# Editing an antibody against an ArsC family reductase

The starting design is an antibody Fv, a paired VH and VL, modelled against a mostly helical face of an ArsC family reductase.

Target sequence: MTVKIFGIKNCDTMKKAFKFFEQHNIDFEFHDYKKQGLSEALAQEFIAHIPLETLVNKRGTTWRKLDDAIKDRLSTDNAAALMIENTSVIKRPIVLNKGQYLVGFNLGDYEKEFC

Starting design: VH: EVQLVESGGGLVQPGGSLRLSCAASGFTINVYTMNWVRQAPGKGLEWVGEIGSIVYFDTTHYAESVKGRFTISRDDSKNSLYLQMNSLKTEDTAVYYCARIRKYLDGGSGGTPGRDPWGQGTTVTVSS VL: DIVMTQTPLSLSVTPGQPASISCKSSQSLVDDEGDNLLNWVLQKPGQSPQRLIYEASNRASGVPDRFSGSGSGTDFTLKISRVEAEDVGVYYCMQLKKLITFGQGTKLEIK

Backbone model:
């Protein structure tokens, strides 16, 4: 199956991931949140396979600007609503290969998975 | 397919009340901020109010022209949005639309990116 | 509230000719991610509004490439490179940075 990468095109970690795949001749499909959005089904898929602490970028501006009440109550029950309306809150990149998710760019992890 | 269908419009006297309904299909209504927008005869679009998704605790906001008279609510079990209109004035005469309008990055619900559904509208006439 | 001002309020265009609509906001529509929170919608005669452009410059699905949006901050433009008969209707800009507000609308007609 073809590797899928999810994120926003103009991001340093996304560029690193694209460069890695191109250098290793790995075919991939890019899901650009700015072009294709995030469906409810895809949001639930992420929540089911990726721990919330890993999935949500709590160091980013989008997260930090949220009211404390929202931050304190974030759970698997409401995370889909947050991500769908605020795709910048999702940690980038997310890579799906053979049913396994890699979150963020880590060269060692990518070398283990693809090399 | 993503769809919104309004109902409940009609003729009502000034000072009266009316409740509009908006049934959503193809997406889960409480995942999105939902809006009411109206259009008086021969006039432009006017935002009426919003209800935030479950992550925003269903917080509502209203245009000043309707604040205190109109209430937006949602029934998640029926996947439906409501607009309760009280103390109606002749100036409230309009076609009322419910709409899913996204604030940030476009999220594809039901598969088509960039699509924000509007209902076909329901007519409210406030007249003596 | 953010005030949205459209010009012109009416356009009469010969088929095949270009059209341009200006929209100005009373405040910057740029968010912290650098995105312009401005949409363009079209209301065709007898129909509900439908989105044409989101985030100032991105065409919604199914919108012909003769439609283009541009601009940033407070000044935005919708262009139609070659107007067709099906393009008639009222065009609105709307801002999504704060509570939604619309421009006055621009009625496009065919000469």
């Amino acid at each position: 199956m073809t590797v899928k990468i999810f994120g926003i095109k103009n991001c340093d970690t996304m560029k690193k991931a694209f460069k890695f795949f191109e250098q290793h001749n790995i075919d991939f499909e890019f899901h650009d949140y700015k072009k294709q959005g995030l469906s409810e089904a895809l949001a639930q898929e992420f929540i089911a396979h990726i721990p919330l602490e890993t999935l949500v970028n709590k160091r980013g501006t989008t997260w930090r600007k949220l009211d404390d009440a929202i931050k304190d109550r974030l759970s698997t029950d409401n995370a889909a609503a947050l991500m769908i309306e605020n795709t910048s809150v999702i940690k980038r990149p997310i890579v799906l290969n053979k049913g396994q998710y890699l979150v963020g760019f880590n060269l060692g992890d990518y070398e283990k998975e693809f090399c | 397919e993503v769809q919104l269908v309004e109902s409940g419009g009609g003729l009502v006297q000034p000072g009266g009340s009316l409740r509009l309904s908006c049934a959503a299909s193809g997406f889960t209504i409480n995942v999105y901020t939902m809006n009411w927008v109206r259009q008086a005869p021969g006039k432009g679009l006017e935002w009426v109010g919003e209800i935030g998704s479950i992550v925003y605790f269903d917080t509502t906001h209203y245009a000043e022209s309707v604040k205190g008279r109109f209430t937006i609510s949602r029934d998640d079990s029926k996947n439906s949005l409501y607009l309760q209109m009280n103390s109606l004035k002749t100036e409230d005469t309009a076609v009322y639309y419910c709409a899913r309008i996204r604030k940030y990055l476009d999220g594809g619900s039901g598969g088509t990116p960039g699509r924000d559904p509007w209902g076909q509208g329901t007519t409210v006439t406030v007249s003596s | 509230d953010i005030v949205m001002t459209q010009t012109p309020l009416s356009l009469s265009v010969t088929p095949g000719q270009p059209a341009s609509i200006s929209c100005k906001s009373s405040q910057s529509l740029v968010d912290d991610e650098g995105d312009n929170l401005l949409n363009w919608v079209l209301q065709k005669p007898g129909q509900s509004p439908q989105r044409l452009i989101y985030e100032a410059s991105n065409r919604a699905s199914g919108v012909p490439d003769r439609f283009s949006g541009s601009g940033s901050g407070t000044d935005f433009t919708l262009k139609i490179s070659r107007v067709e008969a099906e393009d008639v209707g009222v065009y609105y800009c709307m801002q999504l940075k704060k509570l939604i507000t619309f421009g006055q609308g621009t009625k496009l007609e065919i000469k």

Every structure and outcome here is a computed prediction, with nothing measured in a lab. Numbering runs sequentially along each chain, and antibody residues are marked VH or VL.

In CDR-H1, VH T28 and T33 hydrogen bond to target E40 and E85 respectively, while VH Y32 rests against target E40 and I84. In CDR-H2, VH I54 through F57 cover a largely nonpolar patch that includes target I70, A81 and L82. The light chain supplies charge: VL D32 forms a salt bridge with target K65, and VL D35 with target K34.

## Round 1: VH L105T+D106S+G108Y

With VH L105T+D106S+G108Y installed, the antibody is predicted to be a poorer binder. The original CDR-H3 residues only graze the target, mainly along Y33 to S39, and the variant has no reliable placement. Lost charge, added bulk or reduced loop flexibility could each matter, but their effects cannot be separated. The starting design stays.

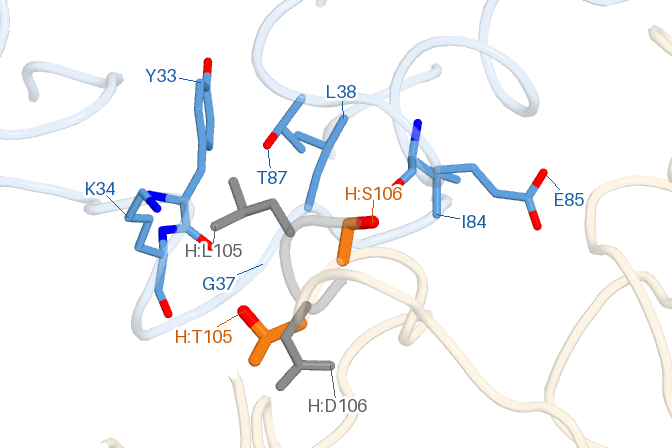
VH L105T and D106S, with the variant laid onto the earlier pose, showing old side chains in gray, new ones in orange and target residues including Y33, K34, G37 and I84 in blue. Only one of the repeated predictions is pictured each time, with dashes for its possible hydrogen bonds; some don't hold up in repeat predictions, and the text doesn't count them.

## Round 2: VH Y32L

Introduced into the starting design, VH Y32L is a large setback for predicted binding. The tyrosine lies against target E40 and I84, and with leucine the antibody has no dependable pose. A broad, flat ring probably spans these two stretches of the target in a way a branched side chain cannot. The tyrosine is kept.

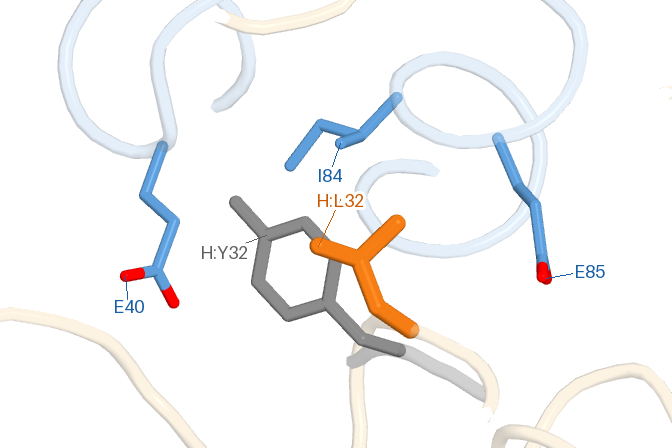
VH Y32L beside target E40, I84 and E85.

## Round 3: VH L105A

Predicted affinity for the VH L105A variant goes up sharply. The leucine only brushes target Y33, K34 and I84, whereas the alanine settles against target K35 and Q36. A likely reading is that a lone methyl group lets CDR-H3 seat where leucine is too bulky to fit. This becomes the best design so far.

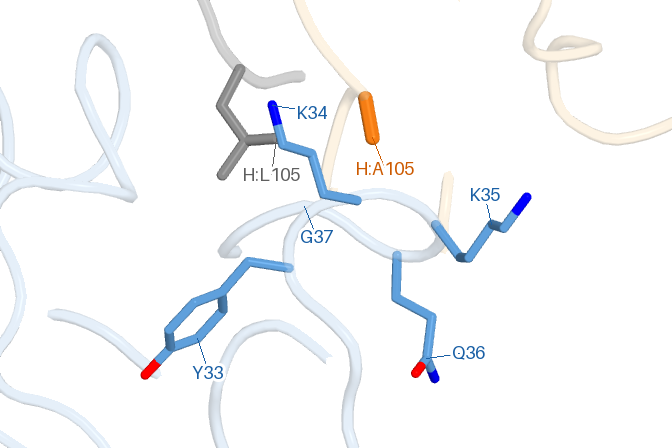
VH L105A near target Y33 through G37, with the old binder laid onto the new pose.

## Round 4: VH F27H

VH F27H weakens modelled binding to the target. Both rings make only glancing contact with target E40, and VH V31 gains packing on that glutamate, so the contacts do not explain the loss. Phenylalanine may support the shape of CDR-H1 better than the more polar histidine. The edit is dropped.

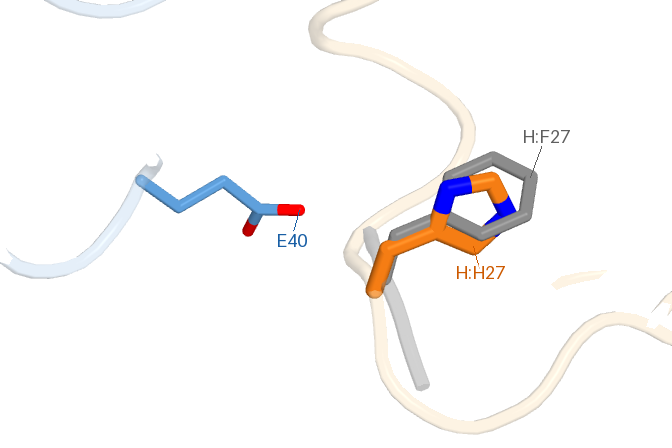
VH F27H beside target E40.

## Round 5: VH F27H+I54V+G107A

With VH F27H+I54V+G107A in place, the antibody is expected to bind far less well. VH H27 again just skims target E40. Shortening VH I54 to valine loosens its packing on target N78, while VH A107 presses against target G37, L38 and S39, which the glycine only grazes.

The histidine is already unfavorable alone. The looser packing or a crowded CDR-H3 may add to the cost, but neither is tested separately. None of these edits is kept.

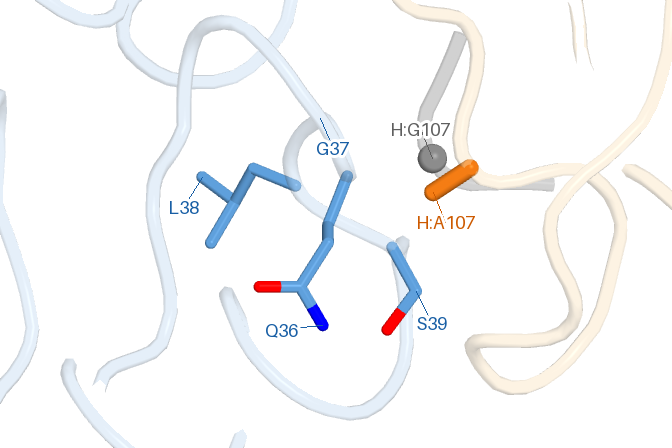
VH G107A alongside target Q36, G37, L38 and S39.

## Round 6: VH T33N

In the best design so far, VH T33N is a neutral change for predicted binding. Threonine hydrogen bonds to target E85 through backbone and side chain, while asparagine hardly engages it. VH Y56 also loses its hydrogen bond to target N86.

New contacts appear to compensate: target E85 gains a salt bridge from VH R102 and packing from VH Y56, and VH V31 meets target E40. The threonine stays.

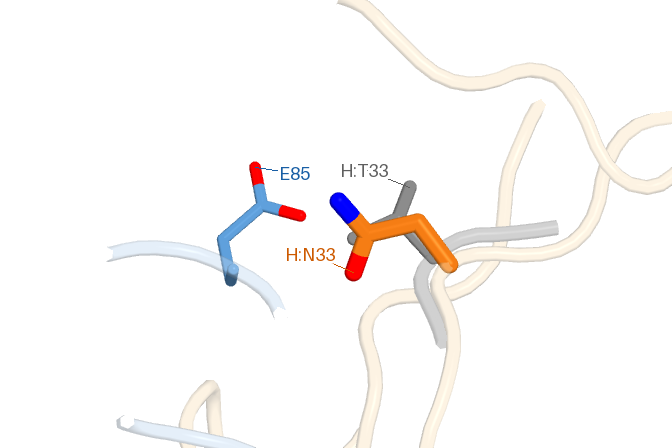
VH T33N beside target E85.

## Round 7: VH R102T

Predicted affinity for the VH R102T variant stays about the same. The arginine lies against target I84 and hydrogen bonds to its backbone, whereas threonine makes no lasting contact. Nearby VH Y104 picks up packing on target I84 and E85, which may offset the loss. The edit is not carried forward.

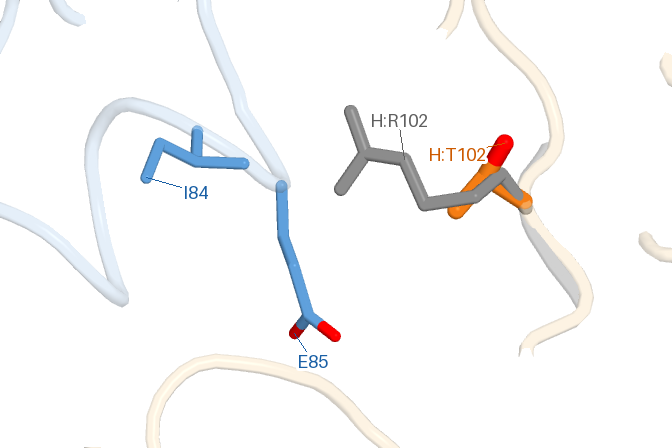
VH R102T near target I84 and E85.

## Round 8: VL E33D

VL E33D leaves computed binding essentially unchanged. The glutamate hydrogen bonds to target T62, while aspartate, one carbon shorter, only brushes target T62 and S88. That bond seems dispensable, at least when the negative charge is preserved. The design keeps its glutamate.

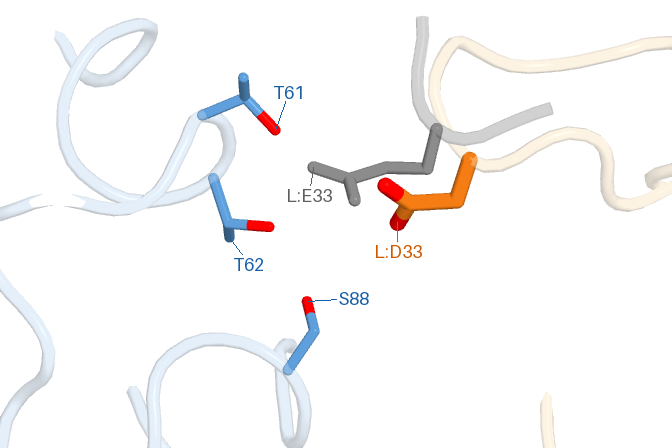
VL E33D near target T61, T62 and S88.

## Round 9: VH P113T + VL E33Y+D35W

With VH P113T + VL E33Y+D35W installed, the antibody is predicted to be a much weaker binder. Beforehand, VH P113 has no stable target contact, VL E33 hydrogen bonds to target T62, and VL D35 pairs with target K34. Afterward, the complex cannot be modelled with confidence.

Replacing two acids with large aromatics beside a polar, lysine-bearing surface is a plausible cause, though losing the proline could also reshape CDR-H3. All three edits are discarded.

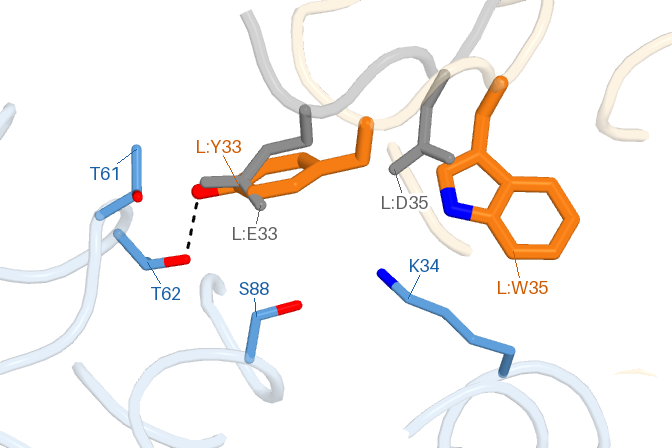
VL E33Y and D35W near target K34, T61, T62 and S88.

## Round 10: VL D32R

Introduced alone, VL D32R is a major setback for modelled binding. The aspartate both touches target K65 and forms a salt bridge with it. Arginine keeps the packing but loses the bridge, and VH R102 no longer rests on target I84. Turning an attractive charge pair into two neighboring positive charges is the likely problem, so the aspartate stays.

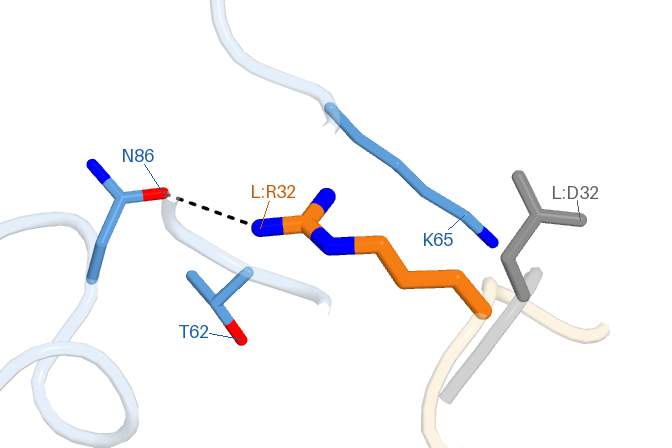
VL D32R with target T62, K65 and N86.

## Round 11: VH T33P+G52K+D116G

Predicted affinity for the VH T33P+G52K+D116G variant goes up. Proline has neither a backbone NH nor a hydroxyl to donate, and VH P33 packs against target E85 in place of the threonine's hydrogen bonds. VH positions 52 and 116 have no persistent target contact before or after, and a salt bridge between VL E55 and target K34 disappears.

Proline may stiffen CDR-H1 usefully, or the other edits may adjust the loops indirectly. No single edit can take the credit, and all three enter the best design so far.

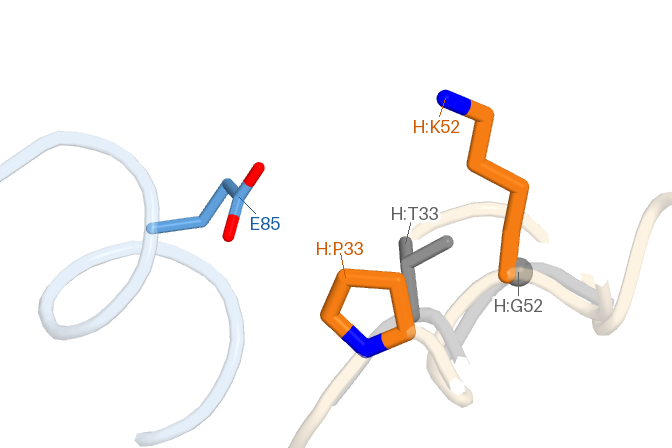
VH T33P and G52K with target E85.

## Round 12: VH Y56G

VH Y56G weakens predicted binding to the target. The tyrosine sits against target I70 and hydrogen bonds to target N86. Glycine does neither, and new packing between VH I54 and target A81 apparently cannot make up the difference. A ring with a polar tip seems well suited to this mixed surface, and the tyrosine is retained.

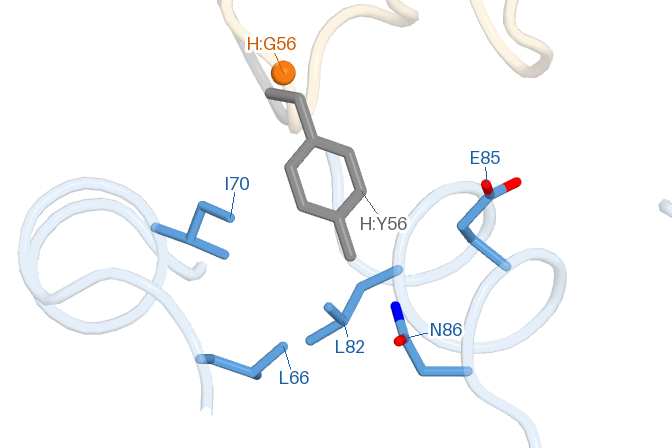
VH Y56G among target L66, I70, L82, E85 and N86.

## Round 13: VH R102T

With VH R102T installed in the updated design, the antibody is expected to be a roughly equivalent binder. Here the arginine hydrogen bonds to the backbone of target I84 and forms a salt bridge with target E85. Threonine loses both, but VH Y104 again gains packing on target E85, possibly compensating. The arginine remains.

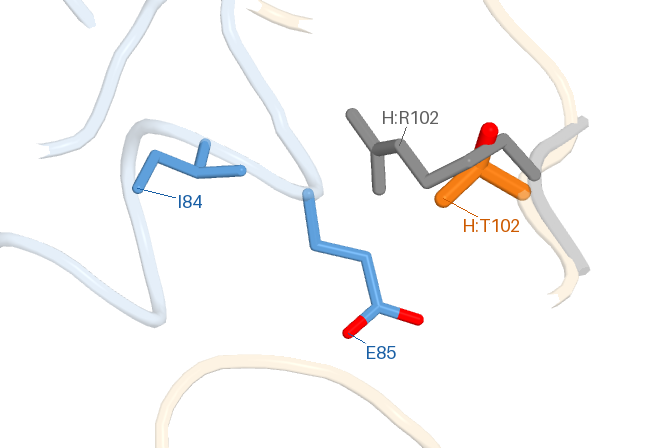
VH R102T beside target I84 and E85.

## Round 14: VH Y104G

Introduced into this binder, VH Y104G is an improvement for predicted binding. The tyrosine only grazes target E85 and glycine makes no lasting contact, so no new interaction explains the gain. Removing an underused ring may relieve crowding or let CDR-H3 bend more easily. The edit is carried forward.

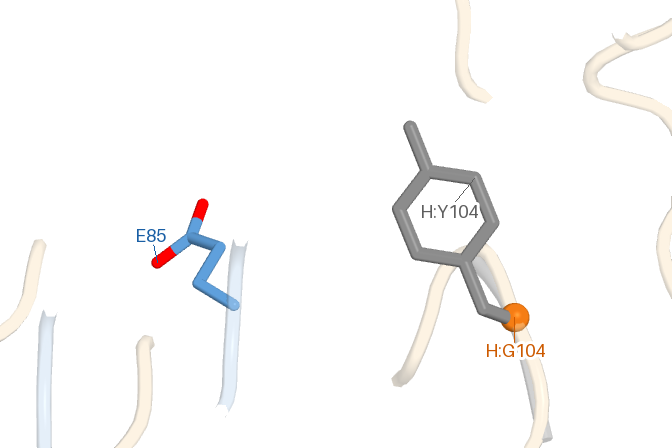
VH Y104G near target E85.

## The final design

The best design overall carries VH T33P+G52K+Y104G+L105A+D116G, with VL unchanged. It is predicted to bind far better than the start, and its interface is modelled with confidence.

Final design: VH: EVQLVESGGGLVQPGGSLRLSCAASGFTINVYPMNWVRQAPGKGLEWVGEIKSIVYFDTTHYAESVKGRFTISRDDSKNSLYLQMNSLKTEDTAVYYCARIRKGADGGSGGTPGRGPWGQGTTVTVSS VL: DIVMTQTPLSLSVTPGQPASISCKSSQSLVDDEGDNLLNWVLQKPGQSPQRLIYEASNRASGVPDRFSGSGSGTDFTLKISRVEAEDVGVYYCMQLKKLITFGQGTKLEIK

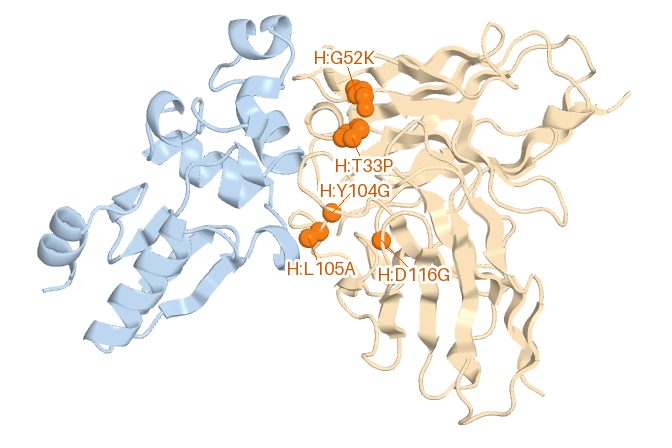
The whole final complex, with the target in pale blue, the binder in pale orange and side chains that differ from the start as orange spheres.

## What this target wants from a binder

The predictions favor aromatic side chains where they are well engaged: VH Y32 across target E40 and I84, and VH Y56 between target I70 and N86. Around them, VH V31, V55 and F57 supply packing and VH T28 hydrogen bonds to target E40, although these positions are never varied.

Opposite the target's lysines, the predictions favor acids. The clearest case is VL D32 facing target K65. VL D35 facing target K34 fits the pattern, but is only changed alongside other edits.

In CDR-H3, small residues do well at two positions: alanine at VH 105, against target K35 and Q36, and glycine at VH 104. The polar contacts at VH 33, VH 102 and VL 33 look more negotiable, though VH R102 is only replaced while VH Y104 is there to fill in. Proline at VH 33 is favored as part of a set with VH K52 and G116.

The predictions argue against a positive charge facing target K65, removing the rings at VH 32 or 56, histidine at VH 27 and the bulk of leucine at VH 105.